The target is a response regulator transcription factor from Segatella copri, shown here as a sequence that may be only one domain of the protein.

Target sequence: MLADLKDEEKDMAVNLLSRLRPEQQQNILERAAEQLKTSELSKKAWDLVCADLTNSERVICQMVLEGKMLKEICNELNKSESNITSQRSHIRKKLNMDRKDDLRRELEKRFYEARNSLEA

Starting binder, a 64-residue minibinder: PEFFFKVSEFILRHSPIGILLLLVGQELLEEYENTKDPKEKEELEKKLEETEKEMKEFVKKMLQ

Predicted complex (target, then binder):
């Protein structure tokens, strides 16, 4: 993990690890390496789910998966409710969803199916 | 998540430095909550504040 970092990133990583007790540092580095490996698989799965989505639409989907409500999404992205609602409508059309289907549940379903397919 | 940055957690988790920020922050918070010595708590609080500031700066840079 550390060997693959740019020089600036190496300095930051060493500084971060130094805030922990020495006996914790190796454990944290091992956990970070495992999470990075899992994160790369999750990113590939997410890219499959979001293949037809714009970058803005991908961010909205990420927030929906995190359980964020419309107002919170609008506030964090500095967009109007009408803008976000329109983008959610475009997302639903691109995912070929029925009007009654829940976006969060559909995204969860597609994400886990994509991730399982990549692991197999 | 209950520690630092809800909106930016996805960005952090998809980067080596971001993952380290999250894990170091989590470990420092656990130590902070388990430590009763006021002096040690103050030192941990300073480390937590620095780590949180770096998380915010990292996310801001990635959103540019």
């Amino acid at each position: 993990m550390l060997a693959d970092l740019k020089d600036e990133e190496k300095d930051m990583a060493v500084n971060l690890l130094s805030r922990l007790r020495p006996e914790q540092q190796q454990n944290i580095l091992e956990r970070a390496a495992e999470q990075l490996k899992t994160s790369e698989l999750s990113k590939k799965a997410w890219d499959l789910v979001c293949a037809d989505l714009t970058n803005s639409e991908r961010v909205i989907c990420q927030m929906v998966l995190e359980g964020k409500m419309l107002k919170e999404i609008c506030n964090e992205l500095n967009k109007s409710e009408s803008n976000i609602t329109s983008q959610r409508s475009h997302i639903r059309k691109k995912l070929n969803m029925d009007r009654k289907d829940d976006l969060r549940r559909e995204l969860e379903k597609r994400f886990y199916e994509a991730r399982n397919s990549l692991e197999a | 998540p209950e520690f630092f940055f809800k909106v930016s957690e996805f960005i952090l988790r998809h980067s080596p430095i971001g993952i380290l920020l999250l894990l170091v922050g989590q470990e420092l918070l656990e130590e902070y909550e388990n430590t009763k010595d006021p002096k040690e708590k103050e030192e941990l609080e300073k480390k937590l504040e620095e780590t949180e500031k770096e998380m915010k700066e990292f996310v801001k840079k990635m959103l540019q």

Every structure and every outcome described here was computed, not measured, so whether any of these designs really binds is unknown.

The starting binder is the first current lead, and the first variant changes it at two places: V7I in the loop before helix 1, and P16F at the start of helix 2. It would seem that this pair leaves predicted affinity for the target where it was. P16 sits against the target's L5 and L36. F16 reaches more of the target's greasy surface, touching M1, L5, L29, A32, A33 and L36, but the binder's L20 loses its contact with M1, and I7 finds no lasting contact. The gain and the loss may roughly cancel. The lead is unchanged.

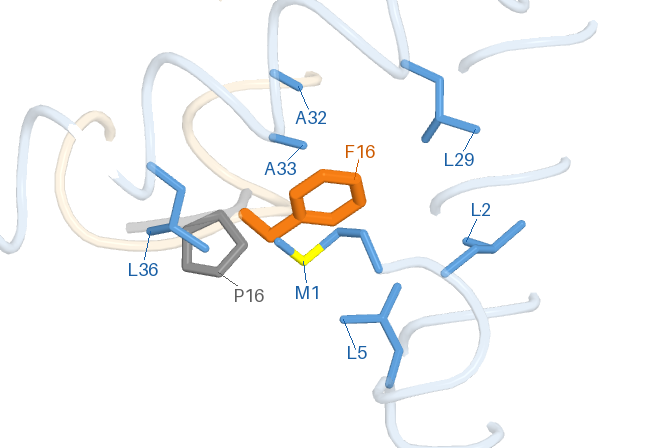
P16F, with the old side chain in gray, the new one in orange and target residues including M1, L5, L29, A32 and L36 in blue. The close-ups each come from a single predicted structure, whose polar contacts are dashed; the text counts only contacts that most of the models share.

The next variant carries I19D and L28E, both in helix 2. Introducing these swaps into the binder lowers its predicted affinity for the target by a wide margin. In the lead, I19 rests against the target's A32, Q35 and L36, while L28 touches R19 and L20. The model settles on no trustworthy placement for the variant, so its new contacts can't be read. A likely reason is that each swap puts a negative charge where an oily side chain had been buried. The pair was tested together, so the blame can't be divided. The lead stays.

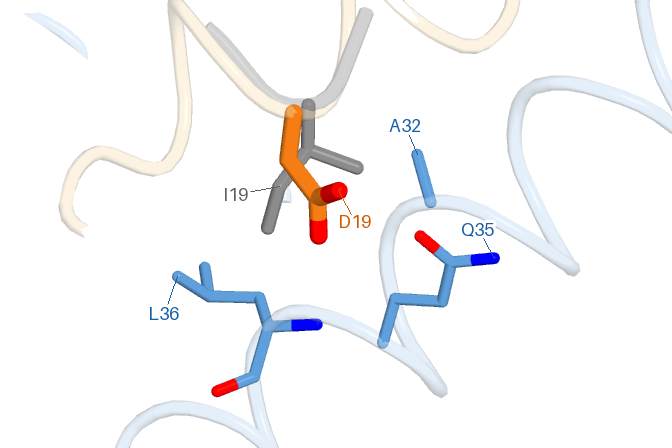
I19D, laid onto the earlier design's pose, beside the target's A32, Q35 and L36.

Now F10M in helix 1 is paired with L63A near the end of helix 3. This variant is predicted to bind the target more tightly than the current lead. F10 touches the target's W46 and Q62; M10 instead meets Q62, L65 and E66, and its backbone hydrogen-bonds to E66. L63 had no lasting contact, whereas A63 lies against V59. Nearby, the binder's S8 now reaches M63. Perhaps the slimmer side chains let this end of the binder sit closer, though neither swap can be credited alone. Both are carried forward in the new lead.

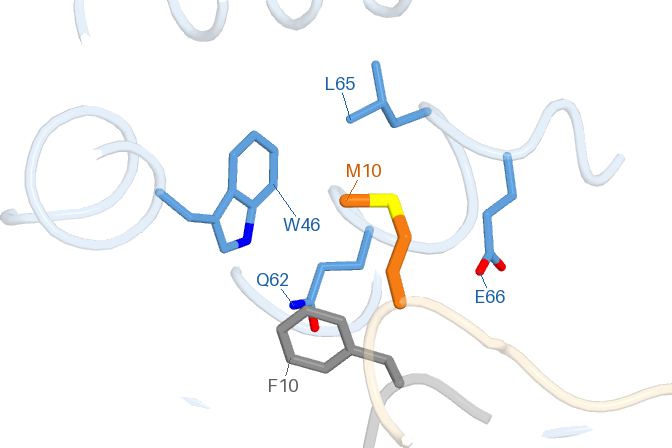
F10M, with the target's W46, Q62, L65 and E66.

From that lead, L28Q in helix 2 is combined with K60H in helix 3. For the binder carrying both, association with the target is predicted to be disfavored relative to the current lead. L28 had rested on the target's R19 and L20; Q28 keeps only a slight touch on R19. H60 gains contact with L77, but the binder's K47 loses its hold on R19. The plainest inference is that a polar side chain makes a poor substitute for leucine beside L20, though K60H may contribute. The lead stays.

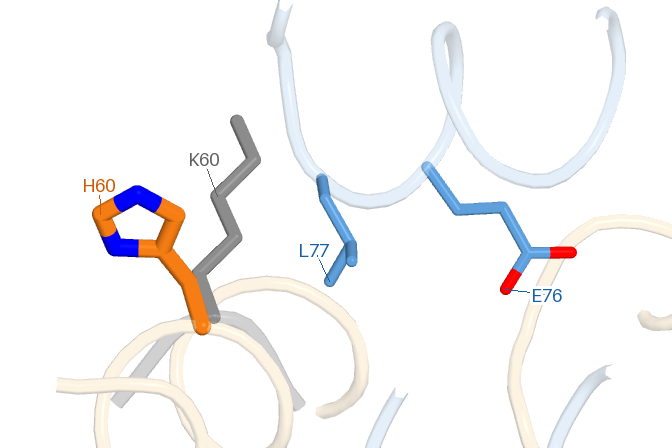
K60H, with the target's E76 and L77.

L20I in helix 2 comes with E50N in helix 3. It would seem that the two swaps leave predicted affinity for the target where it was. L20 touches the target's M1, A13 and A32; I20 touches M1 and L16, one oily set of neighbors traded for another. E50 forms a salt bridge with R19, and N50, having no charge, keeps only a faint contact there. Losing that salt bridge carries no visible penalty in this pairing. The lead stays.

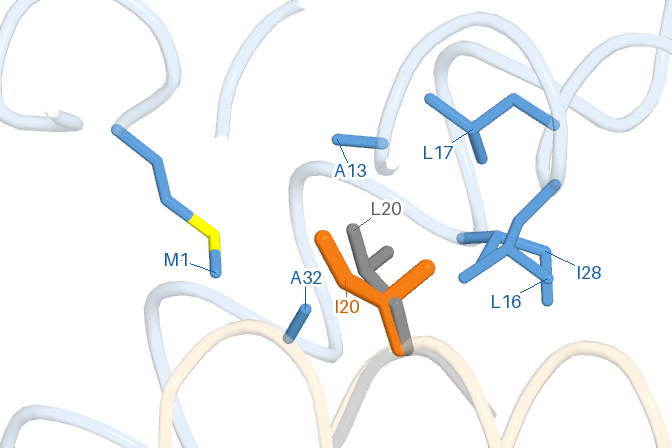
L20I, with target residues M1, A13, L16, L17, I28 and A32.

The next variant joins L28P in helix 2 to E50Q in helix 3. Introducing them into the binder lowers its predicted affinity for the target, and the drop is large. Again the model finds no placement it can trust, so the lost contacts of L28 with the target's R19 and L20, and of E50 with R19, are known only from the lead. Proline tends to disrupt a helix, which may be the trouble here, but on this evidence E50Q could share the blame. The lead stays.

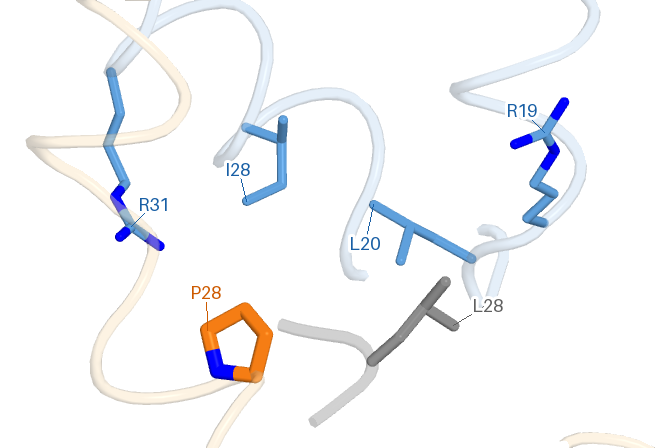
L28P, laid onto the earlier design's pose, with the target's R19, L20, I28 and R31.

E50Q is then tried by itself. This variant is predicted to bind the target about as tightly as the current lead. Q50 still lies against the target's R19 but, being uncharged, gives up the salt bridge. That bridge therefore seems to add little to the prediction. The comparison also clarifies the previous variant: since E50Q alone is harmless, the large drop there most likely traces to L28P. The lead stays.

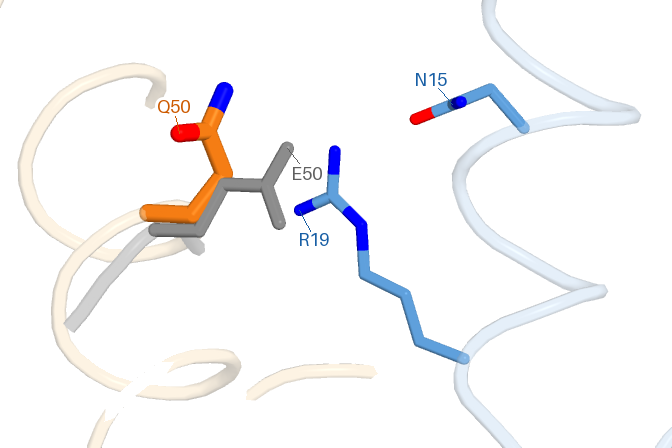
E50Q, with the target's N15 and R19.

Two swaps in helix 3 follow, K47E and A63W. For the binder carrying them, association with the target is predicted to be strongly disfavored relative to the current lead. K47 touches the target's R19 and hydrogen-bonds to its backbone; E47 keeps the touch but not the bond. A63 lies against V59, while W63 makes no lasting contact, and the binder's S8 loses its links to M63, E66 and E76. Tryptophan is probably too bulky for the space alanine fills, although K47E is also present. The lead stays.

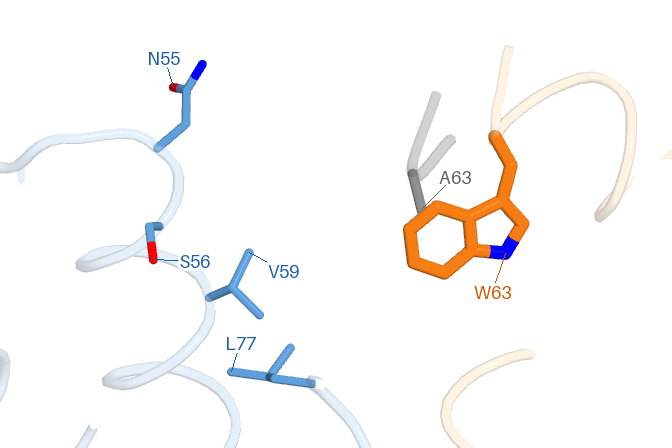
A63W, with the target's N55, S56, V59 and L77.

K47E returns, this time with S8K in the loop before helix 1. It would seem that the pair leaves predicted affinity for the target lower. E47 now forms a salt bridge with the target's R19, yet that does not rescue the variant. S8 had touched M63, hydrogen-bonded to E66 and, through its backbone, to E76; K8 holds none of these, and the binder's E9 and M10 lose contacts too. The small serine seems to suit this spot better than a long lysine, even one with acidic target residues nearby. The lead stays.

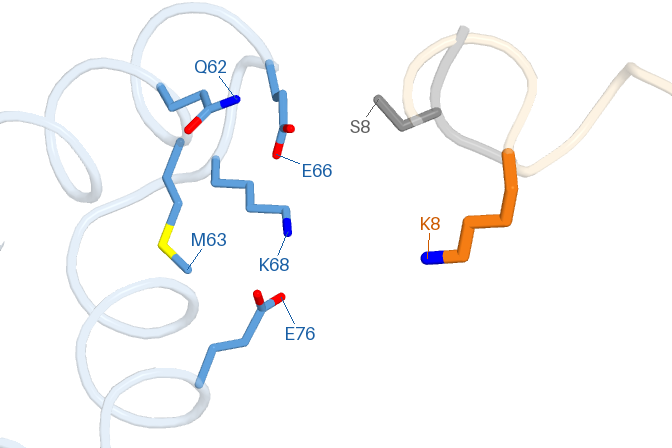
S8K, with the target's Q62, M63, E66, K68 and E76.

L23K and V24P are neighbors in the middle of helix 2. Introducing them into the binder lowers its predicted affinity for the target by a wide margin. L23 lies against the target's R31, A32 and Q35, and V24 against L16 and L20. The variant gets no reliable placement, so its contacts can't be compared. Two hazards are plausible: a positive lysine near the positive R31, and a proline within a helix. Nothing here separates them. The lead stays.

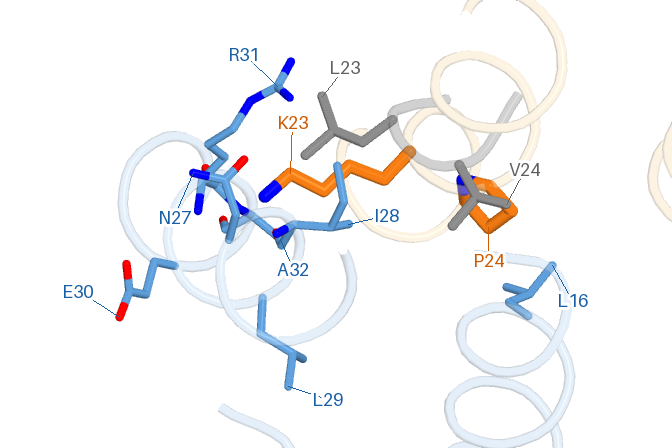
L23K and V24P, laid onto the earlier design's pose, with target residues L16, N27, I28, L29, E30, R31 and A32.

H14Q is a lone swap in helix 1. This variant is predicted to bind the target more tightly than the current lead. H14 rests on the target's K43; Q14 gives up that contact and hydrogen-bonds to Q62 instead. A polar partner for a polar target residue is a reasonable explanation, and with no second swap present, the gain belongs to H14Q. It is carried forward in the new lead.

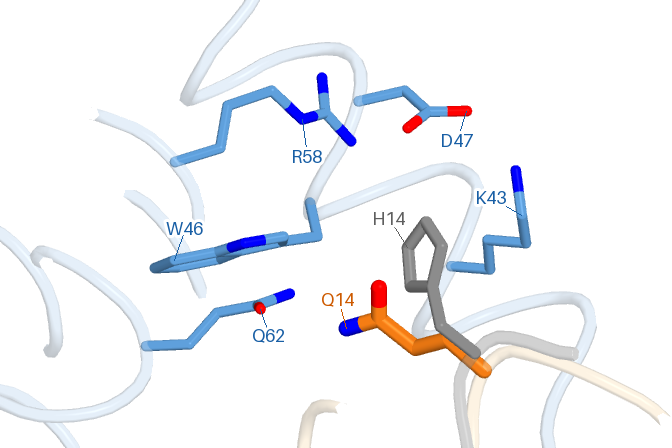
H14Q, with the target's K43, W46, D47, R58 and Q62.

L21A in helix 2 is joined by E54S in helix 3. For the binder carrying both, association with the target is predicted to be disfavored relative to the current lead. L21 touches the target's M12 and L16, and A21 reaches only L16. E54 touches M12 and forms a salt bridge with R19, which S54 replaces with a hydrogen bond. Both new side chains are smaller, so the likely cost is lost contact around M12, with no way to say which swap matters more. The lead stays.

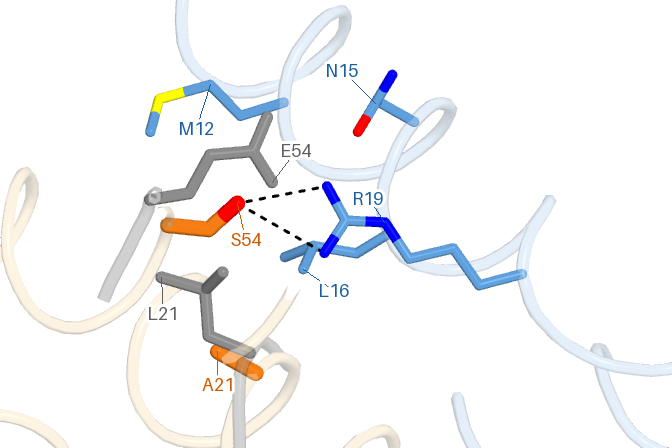
L21A and E54S, with the target's M12, N15, L16 and R19.

M62T, near the end of helix 3, is tested alone. It would seem that this swap leaves predicted affinity for the target where it was. M62 only grazes the target's N55 and V59, and T62 settles against V59. With so little contact at stake on either side, a small effect is unsurprising. The lead stays.

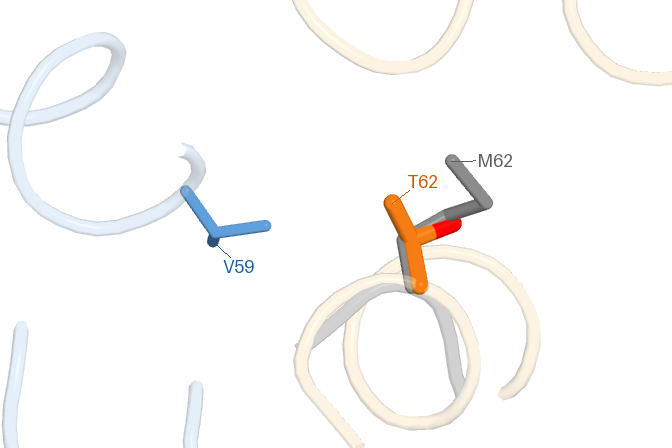
M62T, with the target's V59.

I11V in helix 1 and E54D in helix 3 are both conservative swaps. Introducing them into the binder raises its predicted affinity for the target. V11 keeps the contacts of I11 with the target's V59 and Q62, and D54 keeps both the touch on M12 and the salt bridge with R19. Elsewhere, the binder's E31 gains a hydrogen bond to Q24, and Q14 now rests on Q62. These modest changes don't clearly explain the gain, nor show which swap earns it. Both are carried forward in the new lead.

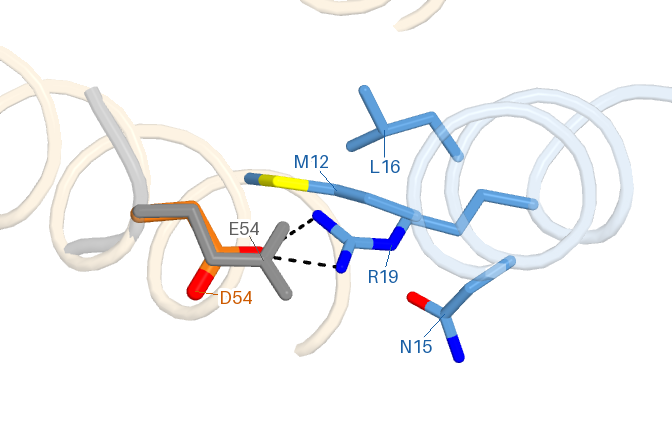
E54D, with the target's M12, N15, L16 and R19.

E27P falls within helix 2. This variant is predicted to bind the target about as tightly as the current lead. E27 touches the target's L20 and Q24, hydrogen-bonds to Q24 and forms a salt bridge with R31; P27 keeps only the contact with L20. The binder's E31 also loses its hydrogen bond to Q24. The contacts would suggest a penalty, and they don't explain why none appears. The lead stays.

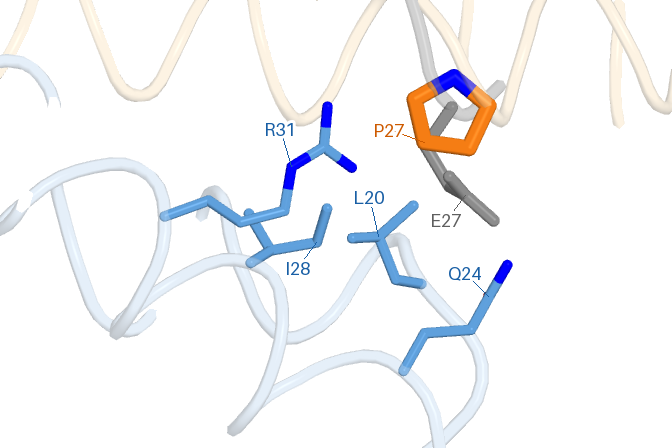
E27P, with the target's L20, Q24, I28 and R31.

S8E in the loop before helix 1 is paired with I17K in helix 2. For the binder carrying them, association with the target is predicted to be strongly disfavored relative to the current lead. E8 loses every contact S8 made with the target's M63, E66 and E76. I17 had touched E9, M12 and A13, and K17 keeps only M12. A negative side chain near E66 and E76 and a charged one in place of an oily one are both plausible faults, and they can't be told apart. The lead stays.

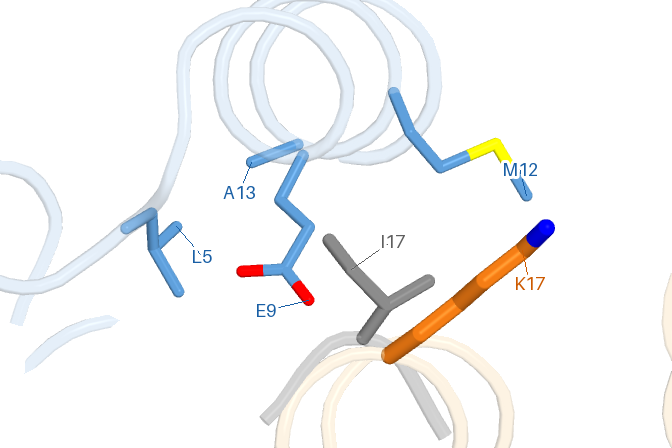
I17K, with the target's L5, E9, M12 and A13.

Q14F revisits helix 1. It would seem that this swap leaves predicted affinity for the target where it was. In the lead, Q14 hydrogen-bonds to the target's R58 and rests on Q62. F14 abandons both and lies against S42, K43 and W46. Aromatic contact, including with W46, may make up for the lost polar ones. The lead stays.

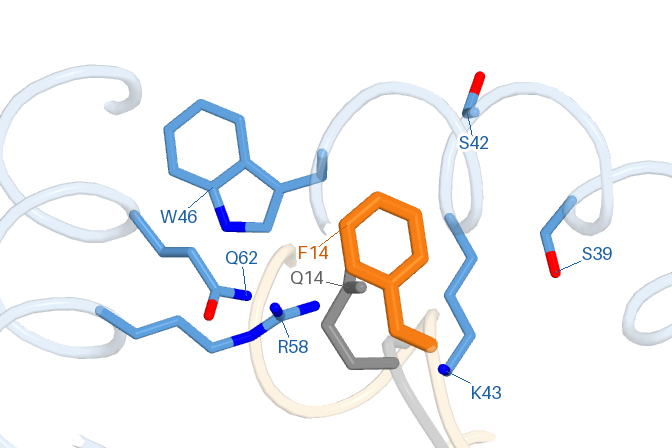
Q14F, with the target's S39, S42, K43, W46, R58 and Q62.

M10F and A63L restore the starting residues at both positions. Introducing them into the binder lowers its predicted affinity for the target by a wide margin. The whole binder shifts in its modelled pose. M10 had touched the target's L65 and E66, with a backbone hydrogen bond to E66; F10 merely grazes W46. A63 loses its place against V59, as L63 makes no lasting contact, and S8 again loses M63, E66 and E76. Larger side chains probably fit this end poorly, though the pair can't be split. The lead stays.

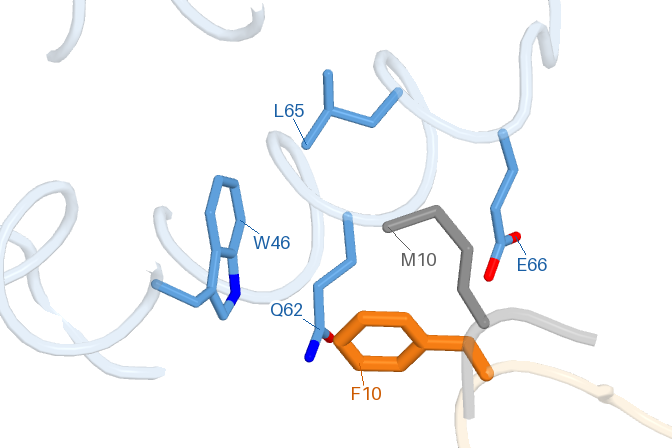
M10F, with the target's W46, Q62, L65 and E66.

The best design overall is therefore the lead carrying F10M, L63A, H14Q, I11V and E54D, predicted to bind far more tightly than the starting binder.

Final binder: PEFFFKVSEMVLRQSPIGILLLLVGQELLEEYENTKDPKEKEELEKKLEETEKDMKEFVKKMAQ

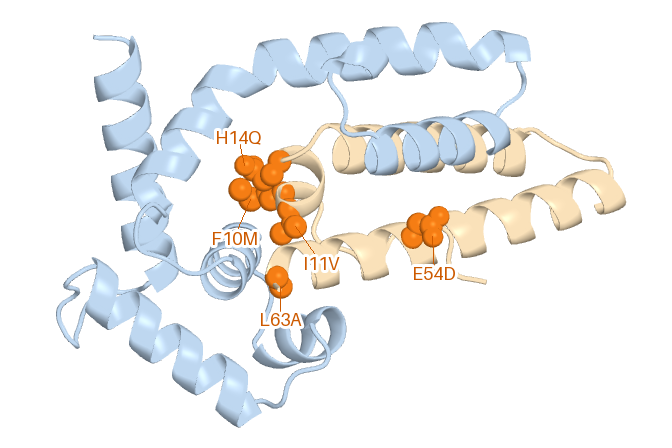
The whole final complex, with the target in pale blue, the binder in pale orange and the side chains that differ from the start as orange spheres.

What the predictions favor for this target is, first, an oily face on helix 2. I17, I19, L20, L21, L23, V24 and L28 lie along the target's M1, M12, A13, L16, L20, A32 and L36. Charged swaps at 17, 19, 23 and 28 all appeared in variants that fell far, though always with a partner. Shape has some latitude, since L20I came through without loss beside E50N, but trimming L21 to alanine coincided with a decline. Proline in this helix is a risk: it is the likely culprit at 28 and a suspect at 24, yet position 27 tolerates it.

At the other end, the predictions favor a compact fit: serine at 8, methionine at 10 and alanine at 63. Lysine or glutamate at 8, and tryptophan or leucine at 63, all appeared in losing pairs. Position 14 does better with glutamine than histidine, and phenylalanine serves about as well as glutamine.

Around the target's R19, charge alone is a poor guide. E50 can lose its salt bridge at no predicted cost, and K47E gained one in a variant that still declined. At 54, aspartate keeps both the contact with M12 and the salt bridge, and seems a safer choice than serine, although both were tested alongside other swaps.